# Designing a nanobody against an Lrp/AsnC family regulator

The binder covers a surface formed by a helix and a neighboring strand of an Lrp/AsnC family transcriptional regulator from Alphaproteobacteria. This patch offers aromatic rings, acidic and amide side chains, and exposed backbone. The binder is a 120-residue nanobody that reaches it with three loops, CDR1, CDR2 and CDR3.

Target sequence: MALVFVQFRCTPGQTYDVANAIWDREVVSELYSTSGDYDLIAKVYIPEDQDVGHYLSSRLFDIPGIQRTLTTMTFKAF

Starting design: QVQLVESGGGVVQPGRSLRLSCAASGFTSSIIYMGWYRQAPGKQRELVASINSRSGTINYADSVKGRFTISRDNSKNTMYLQMNSLKPEDTAVYYCATRVFYGFRLNQYWGQGTQVTVSS

Co-folded model of the target and the binder:
């Protein structure tokens, strides 16, 4: 499993609706409320034979109320 | 410590009504979602009705639209499911669920369930 973090910027007033929709997709392992330029951050485990961009867009990015996303890839700490 | 307690289940004849209650206690943060789910024997758990707490958006499963009504009383921190025109297909264990951000993390909590049986 590859680990990525996805941040979501939400339409003002819709953050909780977006959070509930993300959770309903049963894709994220953890979801957090954040401050700053983004409103939510998700921890996502992706099967290593999957394209990261396609996996996320097909499962998460069609949710109404998402304005912007930022995906952060992780590396081995060697 | 958070608790969800369902009540109001029972055995009724087709066409009758039941009202389920879900009392929430021990929550120190705002609940952002309240929902009723059901699971019939041999079937997967399914959403019946939900309220997104900020927008007030209510969703119903197609099979219950027009027959069931979800509501809540914020003063008592209690959610209700009014179930009218009950059918044998509505027989299931009914669970309430809530979502809340604690320490900025989203958590979902479940009650223990209440049995609803609709039989002639």
């Amino acid at each position: 499993m590859a680990l990525v973090f996805v941040q979501f910027r939400c339409t003002p007033g819709q953050t909780y609706d977006v959070a509930n929709a993300i959770w309903d997709r049963e894709v994220v392992s953890e979801l957090y409320s954040t401050s700053g330029d983004y409103d939510l951050i998700a921890k996502v485990y992706i099967p290593e034979d999957q394209d990261v961009g396609h996996y996320l867009s097909s499962r998460l990015f069609d949710i109404p109320g998402i304005q912007r996303t930022l995906t952060t890839m992780t590396f081995k700490a060697f | 410590q958070v608790q969800l307690v369902e009540s109001g289940g029972g055995v009724v004849q087709p066409g009758r009504s039941l009202r389920l209650s879900c009392a929430a206690s021990g929550f120190t943060s705002s609940i952002i979602y309240m929902g009723w789910y059901r699971q019939a024997p041999g079937k997967q758990r399914e959403l019946v009705a939900s309220i997104n707490s900020r927008s007030g958006t209510i969703n119903y499963a197609d099979s219950v639209k027009g027959r069931f009504t979800i509501s809540r009383d914020n003063s008592k921190n209690t959610m209700y499911l009014q179930m009218n025109s009950l059918k044998p297909e509505d027989t299931a264990v009914y669970y309430c669920a809530t979502r809340v951000f604690y320490g900025f993390r989203l958590n979902q909590y479940w009650g223990q369930g209440t049995q609803v049986t609709v039989s002639s």

All structures are predictions, and binding outcomes are computed from them rather than measured. Numbering runs sequentially along each chain, with no antibody scheme. Each variant makes one swap in the incumbent, the best design so far.

## 1. R54E

R54E, in CDR2, is predicted to be favorable for binding. Arginine rests against target Y16. Glutamate keeps that contact and adds a hydrogen bond to the Y16 backbone, although it brings a like charge near target D17. Either the new bond or the removal of arginine could account for the gain. This variant becomes the incumbent.

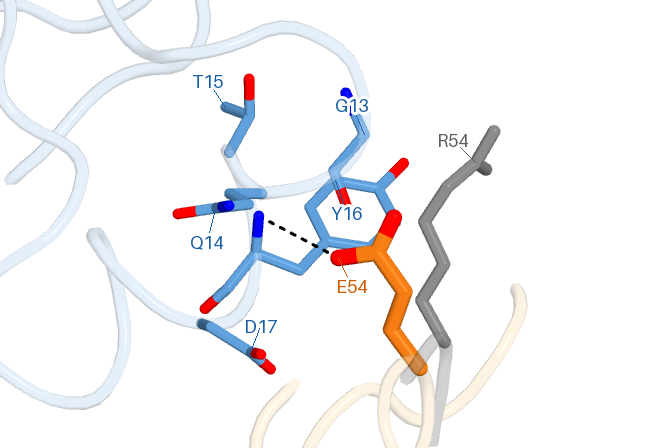
R54E, with the old side chain in gray, the new one in orange, and target residues G13 through D17 in blue. The close-ups each come from a single predicted structure, whose polar contacts are dashed; only those that persist from model to model count as bonds in the text.

## 2. F104I

With F104I in CDR3, the modelled interface is likely worse than the incumbent's. Both residues make a backbone-to-backbone hydrogen bond with target S33, and isoleucine adds packing against target Y32. The contacts do not explain the loss, though branching close to the backbone may suit this loop poorly. F104 stays.

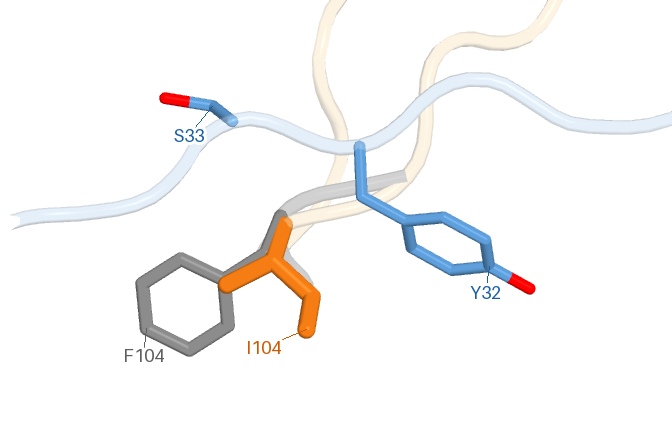
F104I beside target Y32 and S33.

## 3. F101L

Following F101L in CDR3, predicted binding is greatly reduced. Phenylalanine bridges the target's helix and strand, touching Y16, A19, Y32 and S33. With leucine, the binder cannot be placed reliably. Leucine is also hydrophobic, so the size and flat shape of the ring probably matter. The swap is dropped.

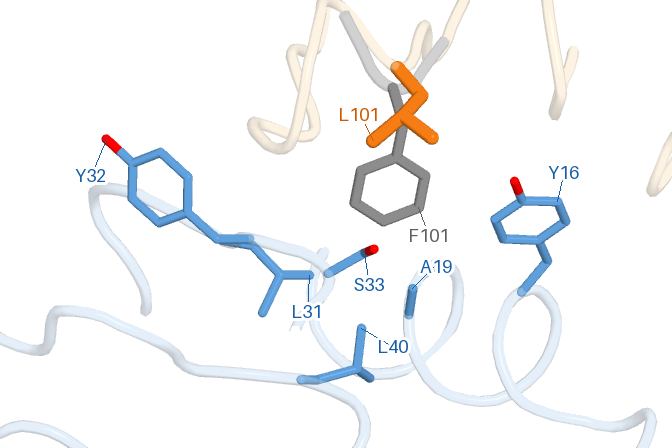
F101L among target Y16, A19, L31, Y32, S33 and L40.

## 4. R105I

Here is the deal with R105I, in CDR3: it is expected to bind worse. Isoleucine lies against target E30 and Y32, as arginine does, and binder E54 gains a contact with target G13. Since the packing partners are preserved, the loss may reflect the missing positive charge beside acidic E30. R105 stays.

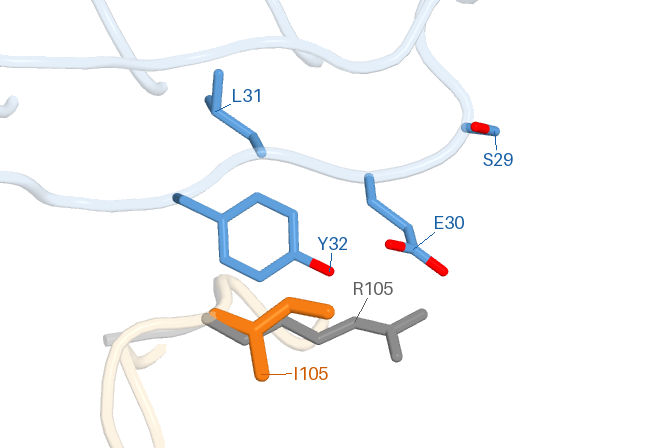
R105I alongside target S29 through Y32.

## 5. I32Q

On this prediction, I32Q in CDR1 would make binding much weaker. Isoleucine leans on target Y16 while its backbone hydrogen-bonds to target N20. The glutamine variant has no trustworthy bound arrangement to inspect. A flexible, polar side chain is plausibly a poor substitute for compact hydrophobic packing on the ring. The incumbent stands.

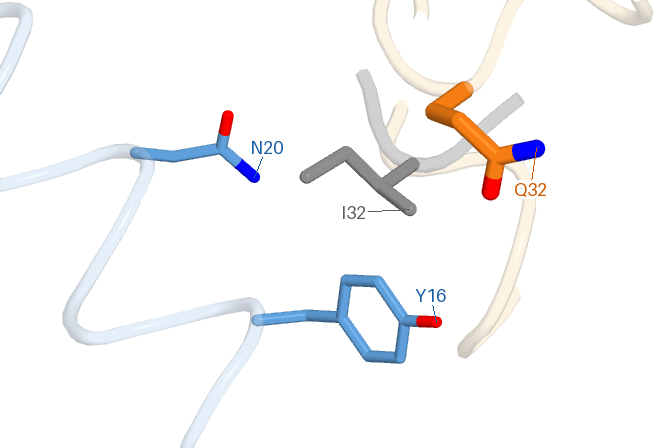
I32Q near target Y16 and N20.

## 6. R105Q

R105Q may leave the binder less able to bind than the incumbent, as modelled. Glutamine retains arginine's contact with target Y32 but loses the one with target E30. A neutral polar residue thus falls short, as the hydrophobic one does, which fits a role for charge. The swap is discarded.

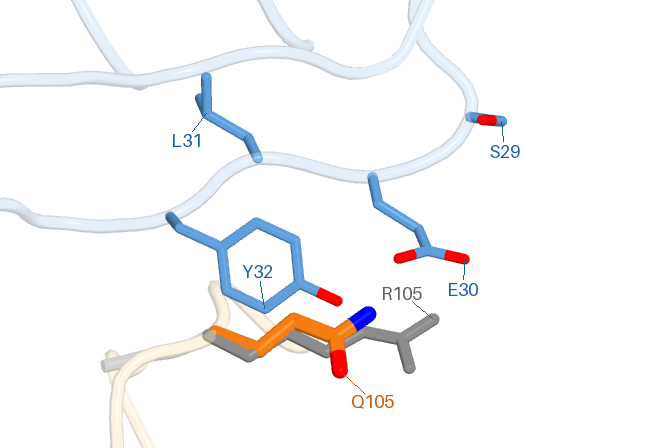
R105Q with target S29, E30, L31 and Y32.

## 7. R99F

R99F, in CDR3, is computed to be strongly unfavorable. Arginine hydrogen-bonds to both the side chain and backbone of target N20, lies against target W23, and forms a salt bridge with target D24. Phenylalanine yields no dependable placement of the binder, probably because a ring cannot replace those polar links. R99 stays.

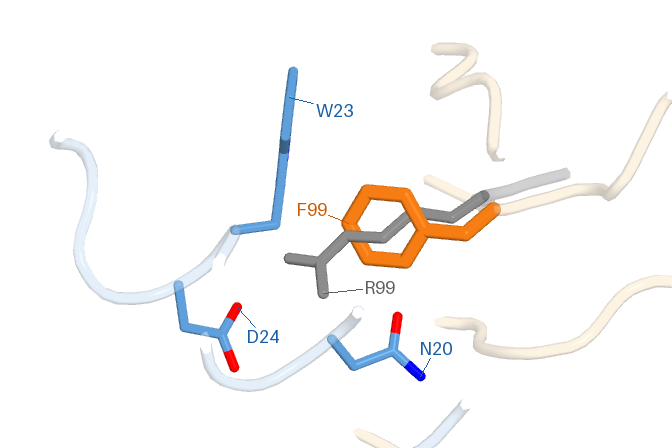
R99F laid onto the earlier design's pose, with target N20, W23 and D24.

## 8. N52Y

With N52Y in CDR2, the predicted interface is likely better than the incumbent's. In the incumbent, asparagine hydrogen-bonds to target N20. Tyrosine trades that bond for packing against target D17 and N20 and a hydrogen bond to target D24. Its longer reach along the helix seems to repay the trade. The new incumbent carries R54E and N52Y.

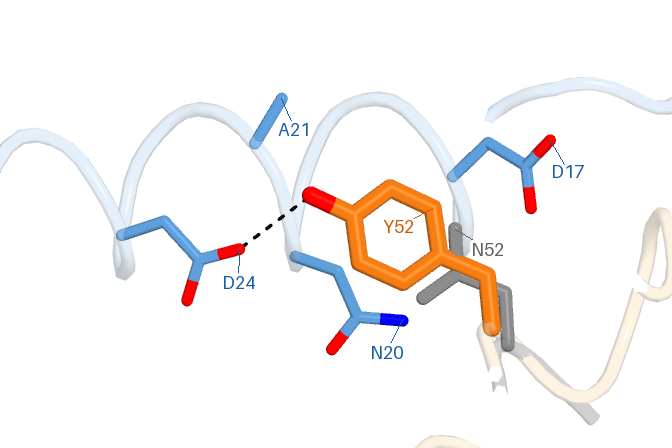
N52Y beside target D17, N20, A21 and D24.

## 9. Q108E

Following Q108E in CDR3, predicted binding is essentially unaltered. Glutamine and glutamate have similar shapes, and each hydrogen-bonds to target W23. Either can offer an oxygen to the tryptophan's ring NH, so the added charge appears to matter little. Q108 stays.

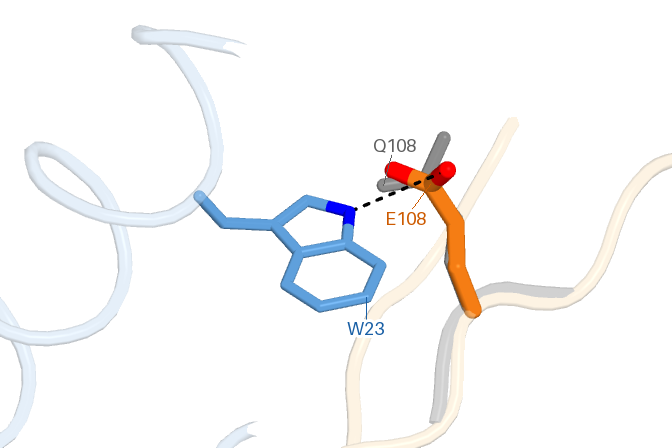
Q108E next to target W23.

## 10. M34L

Here is how M34L, in CDR1, fares: it is expected to bind about the same. Neither methionine nor leucine makes a persistent contact with the target, so this conservative hydrophobic swap has little evident way to affect the interface. It is not carried forward.

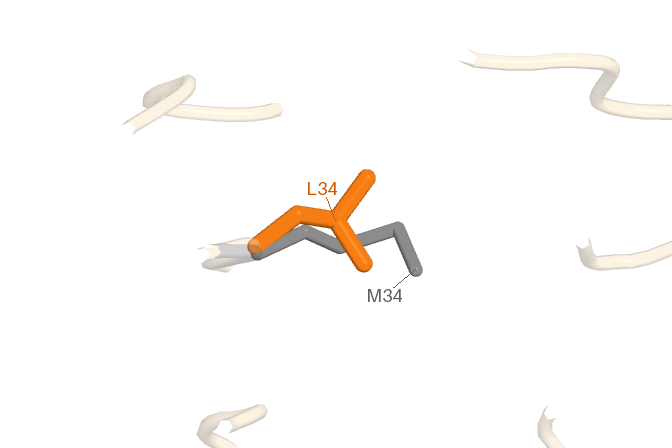
M34L, with no target residue close enough to be drawn.

## 11. R99N

On this prediction, R99N would make binding far weaker. Asparagine keeps a hydrogen bond to target N20 but loses the bond to its backbone, the packing against target W23 and the salt bridge to target D24. Together with R99F, this suggests that the position needs arginine's combination of reach, charge and hydrogen-bond donors. R99 stays.

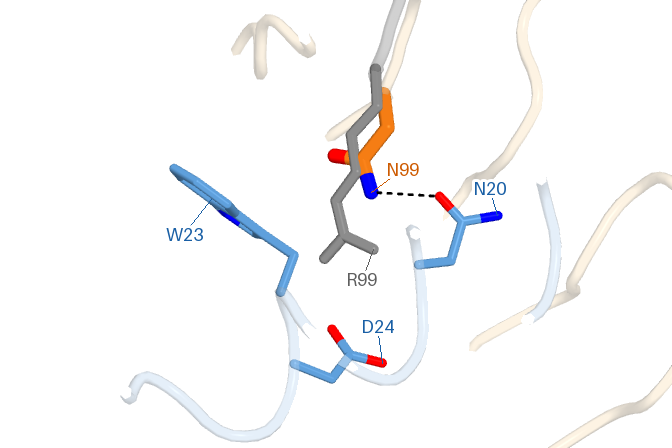
R99N facing target N20, W23 and D24.

## 12. R105N

R105N may render the binder far less able to bind than the incumbent, by this computation. Like glutamine, asparagine touches target Y32 but gives up target E30. It is both short and neutral, and presumably cannot engage that acidic side chain. The swap is dropped.

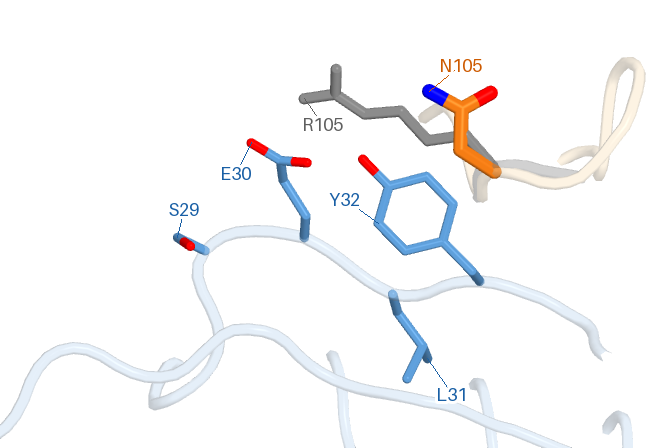
R105N alongside target S29 through Y32.

## 13. Q108W

Q108W is predicted to be highly unfavorable. The hydrogen bond to target W23 gives way to packing between the two tryptophans. Since glutamate keeps the bond and is tolerated, the cost probably comes from losing that bond, from the added bulk, or from both. The incumbent is unchanged.

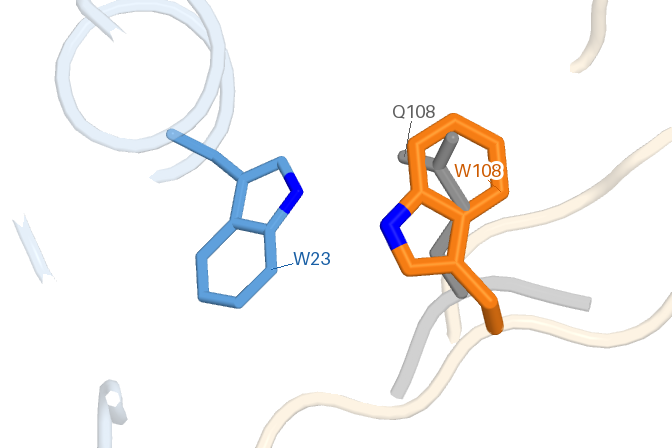
Q108W next to target W23.

## 14. E54M

With E54M, the modelled interface is likely on a par with the incumbent's. Here glutamate touches target Q14 and Y16 and hydrogen-bonds to the backbone of target Y16 and D17, while sitting near D17's like charge. Methionine keeps only the Y16 packing. Lost bonds and relieved repulsion may cancel, or the earlier gain may come mostly from removing arginine. E54 stays.

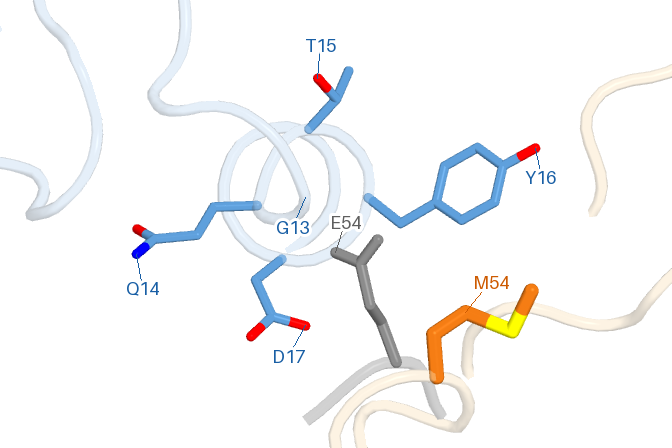
E54M near target G13 through D17.

## 15. F104G

Following F104G, predicted binding is enhanced. Glycine keeps the backbone hydrogen bond to target S33, which is phenylalanine's only steady contact, so the contacts leave the gain unexplained. Glycine beats phenylalanine and branched isoleucine trails it, suggesting that backbone freedom helps the loop settle against the strand. F104G joins R54E and N52Y in the incumbent.

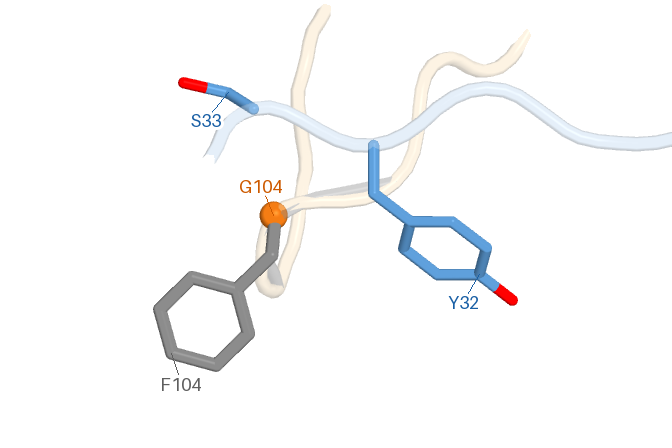
F104G beside target Y32 and S33.

## 16. Q108E

Now take Q108E again, this time with G104 in the binder: it is expected to bind about the same. The hydrogen bond to target W23 again survives, supporting the idea that this position is indifferent to the added charge. Q108 is retained.

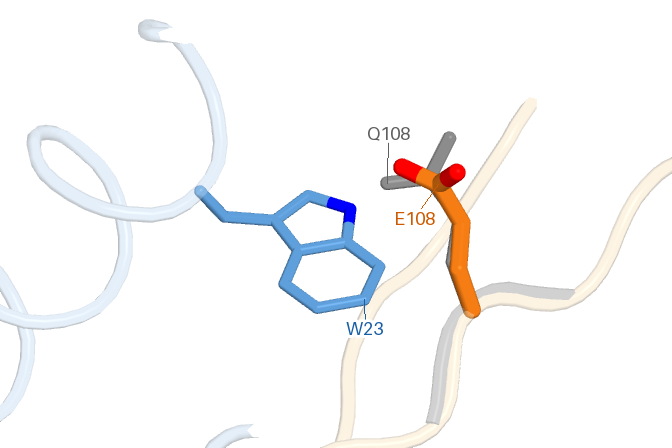
Q108E with target W23.

## 17. R105N

On this prediction, R105N would make binding weaker in the incumbent carrying G104. Asparagine again holds on to target Y32 and loses target E30. The penalty is smaller than before, so its size seems to depend on the surrounding loop. R105 stays.

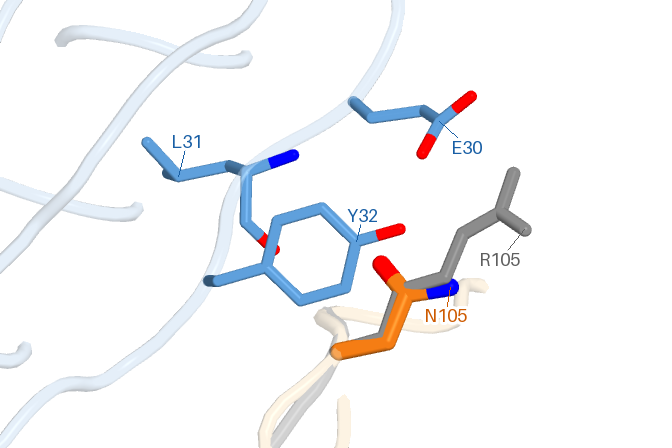
R105N beside target E30, L31 and Y32.

## 18. I32T

I32T may make the binder less effective at binding than the incumbent, as modelled. Threonine keeps the packing against target Y16 and the backbone bond to target N20, but replaces packing against N20 with another hydrogen bond.

Elsewhere, binder Y52 gains contact with target A21, binder S55 gains a backbone hydrogen bond to target D17, and binder Q108 loses its bond to target W23. These shifts blur the cause, but both polar swaps at this position point toward a preference for hydrophobic packing. I32 stays.

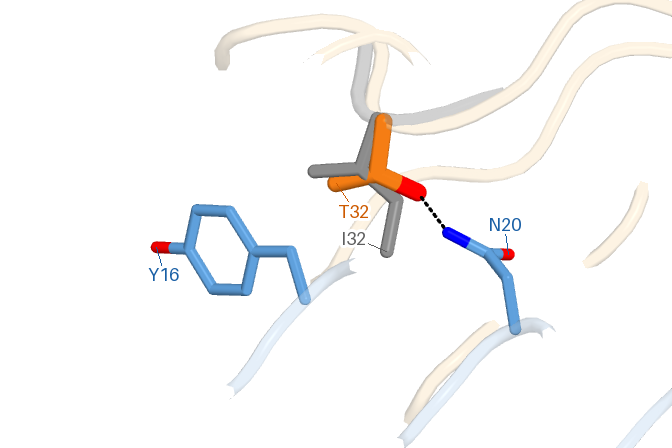
I32T near target Y16 and N20.

## The final design

The best design is variant 15, carrying R54E, N52Y and F104G. It is predicted to bind far better than the starting design, and its interface is modelled with confidence.

Final sequence: QVQLVESGGGVVQPGRSLRLSCAASGFTSSIIYMGWYRQAPGKQRELVASIYSESGTINYADSVKGRFTISRDNSKNTMYLQMNSLKPEDTAVYYCATRVFYGGRLNQYWGQGTQVTVSS

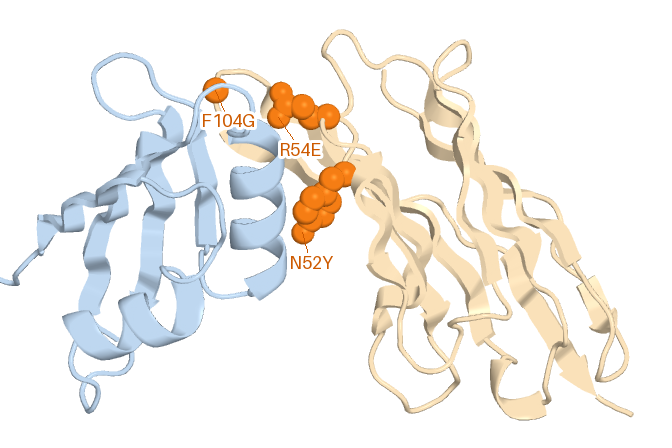
The final complex, with the target in pale blue, the binder in pale orange, and side chains that differ from the start as orange spheres.

## What this target wants

Along the target's helix, the predictions favor an arginine at binder position 99 to engage target N20, W23 and D24, a tyrosine at 52 that also reaches D24, and a hydrophobic isoleucine at 32 against target Y16. Binder position 54 does comparably with glutamate or methionine, and 108 with glutamine or glutamate, either of which bonds to target W23.

Toward the strand, they favor the ring of binder F101 spanning helix and strand, glycine at 104 pairing with the backbone of target S33, and arginine at 105 beside target E30. Binder L106 pairs with the backbone of target L31, but like binder Y33 and S55 on the helix, its contribution is untested.

The binder swaps to avoid, on these predictions, are neutral replacements for R99 or R105, polar residues at 32, a smaller aliphatic residue at 101, a branched one at 104, and a bulky ring at 108.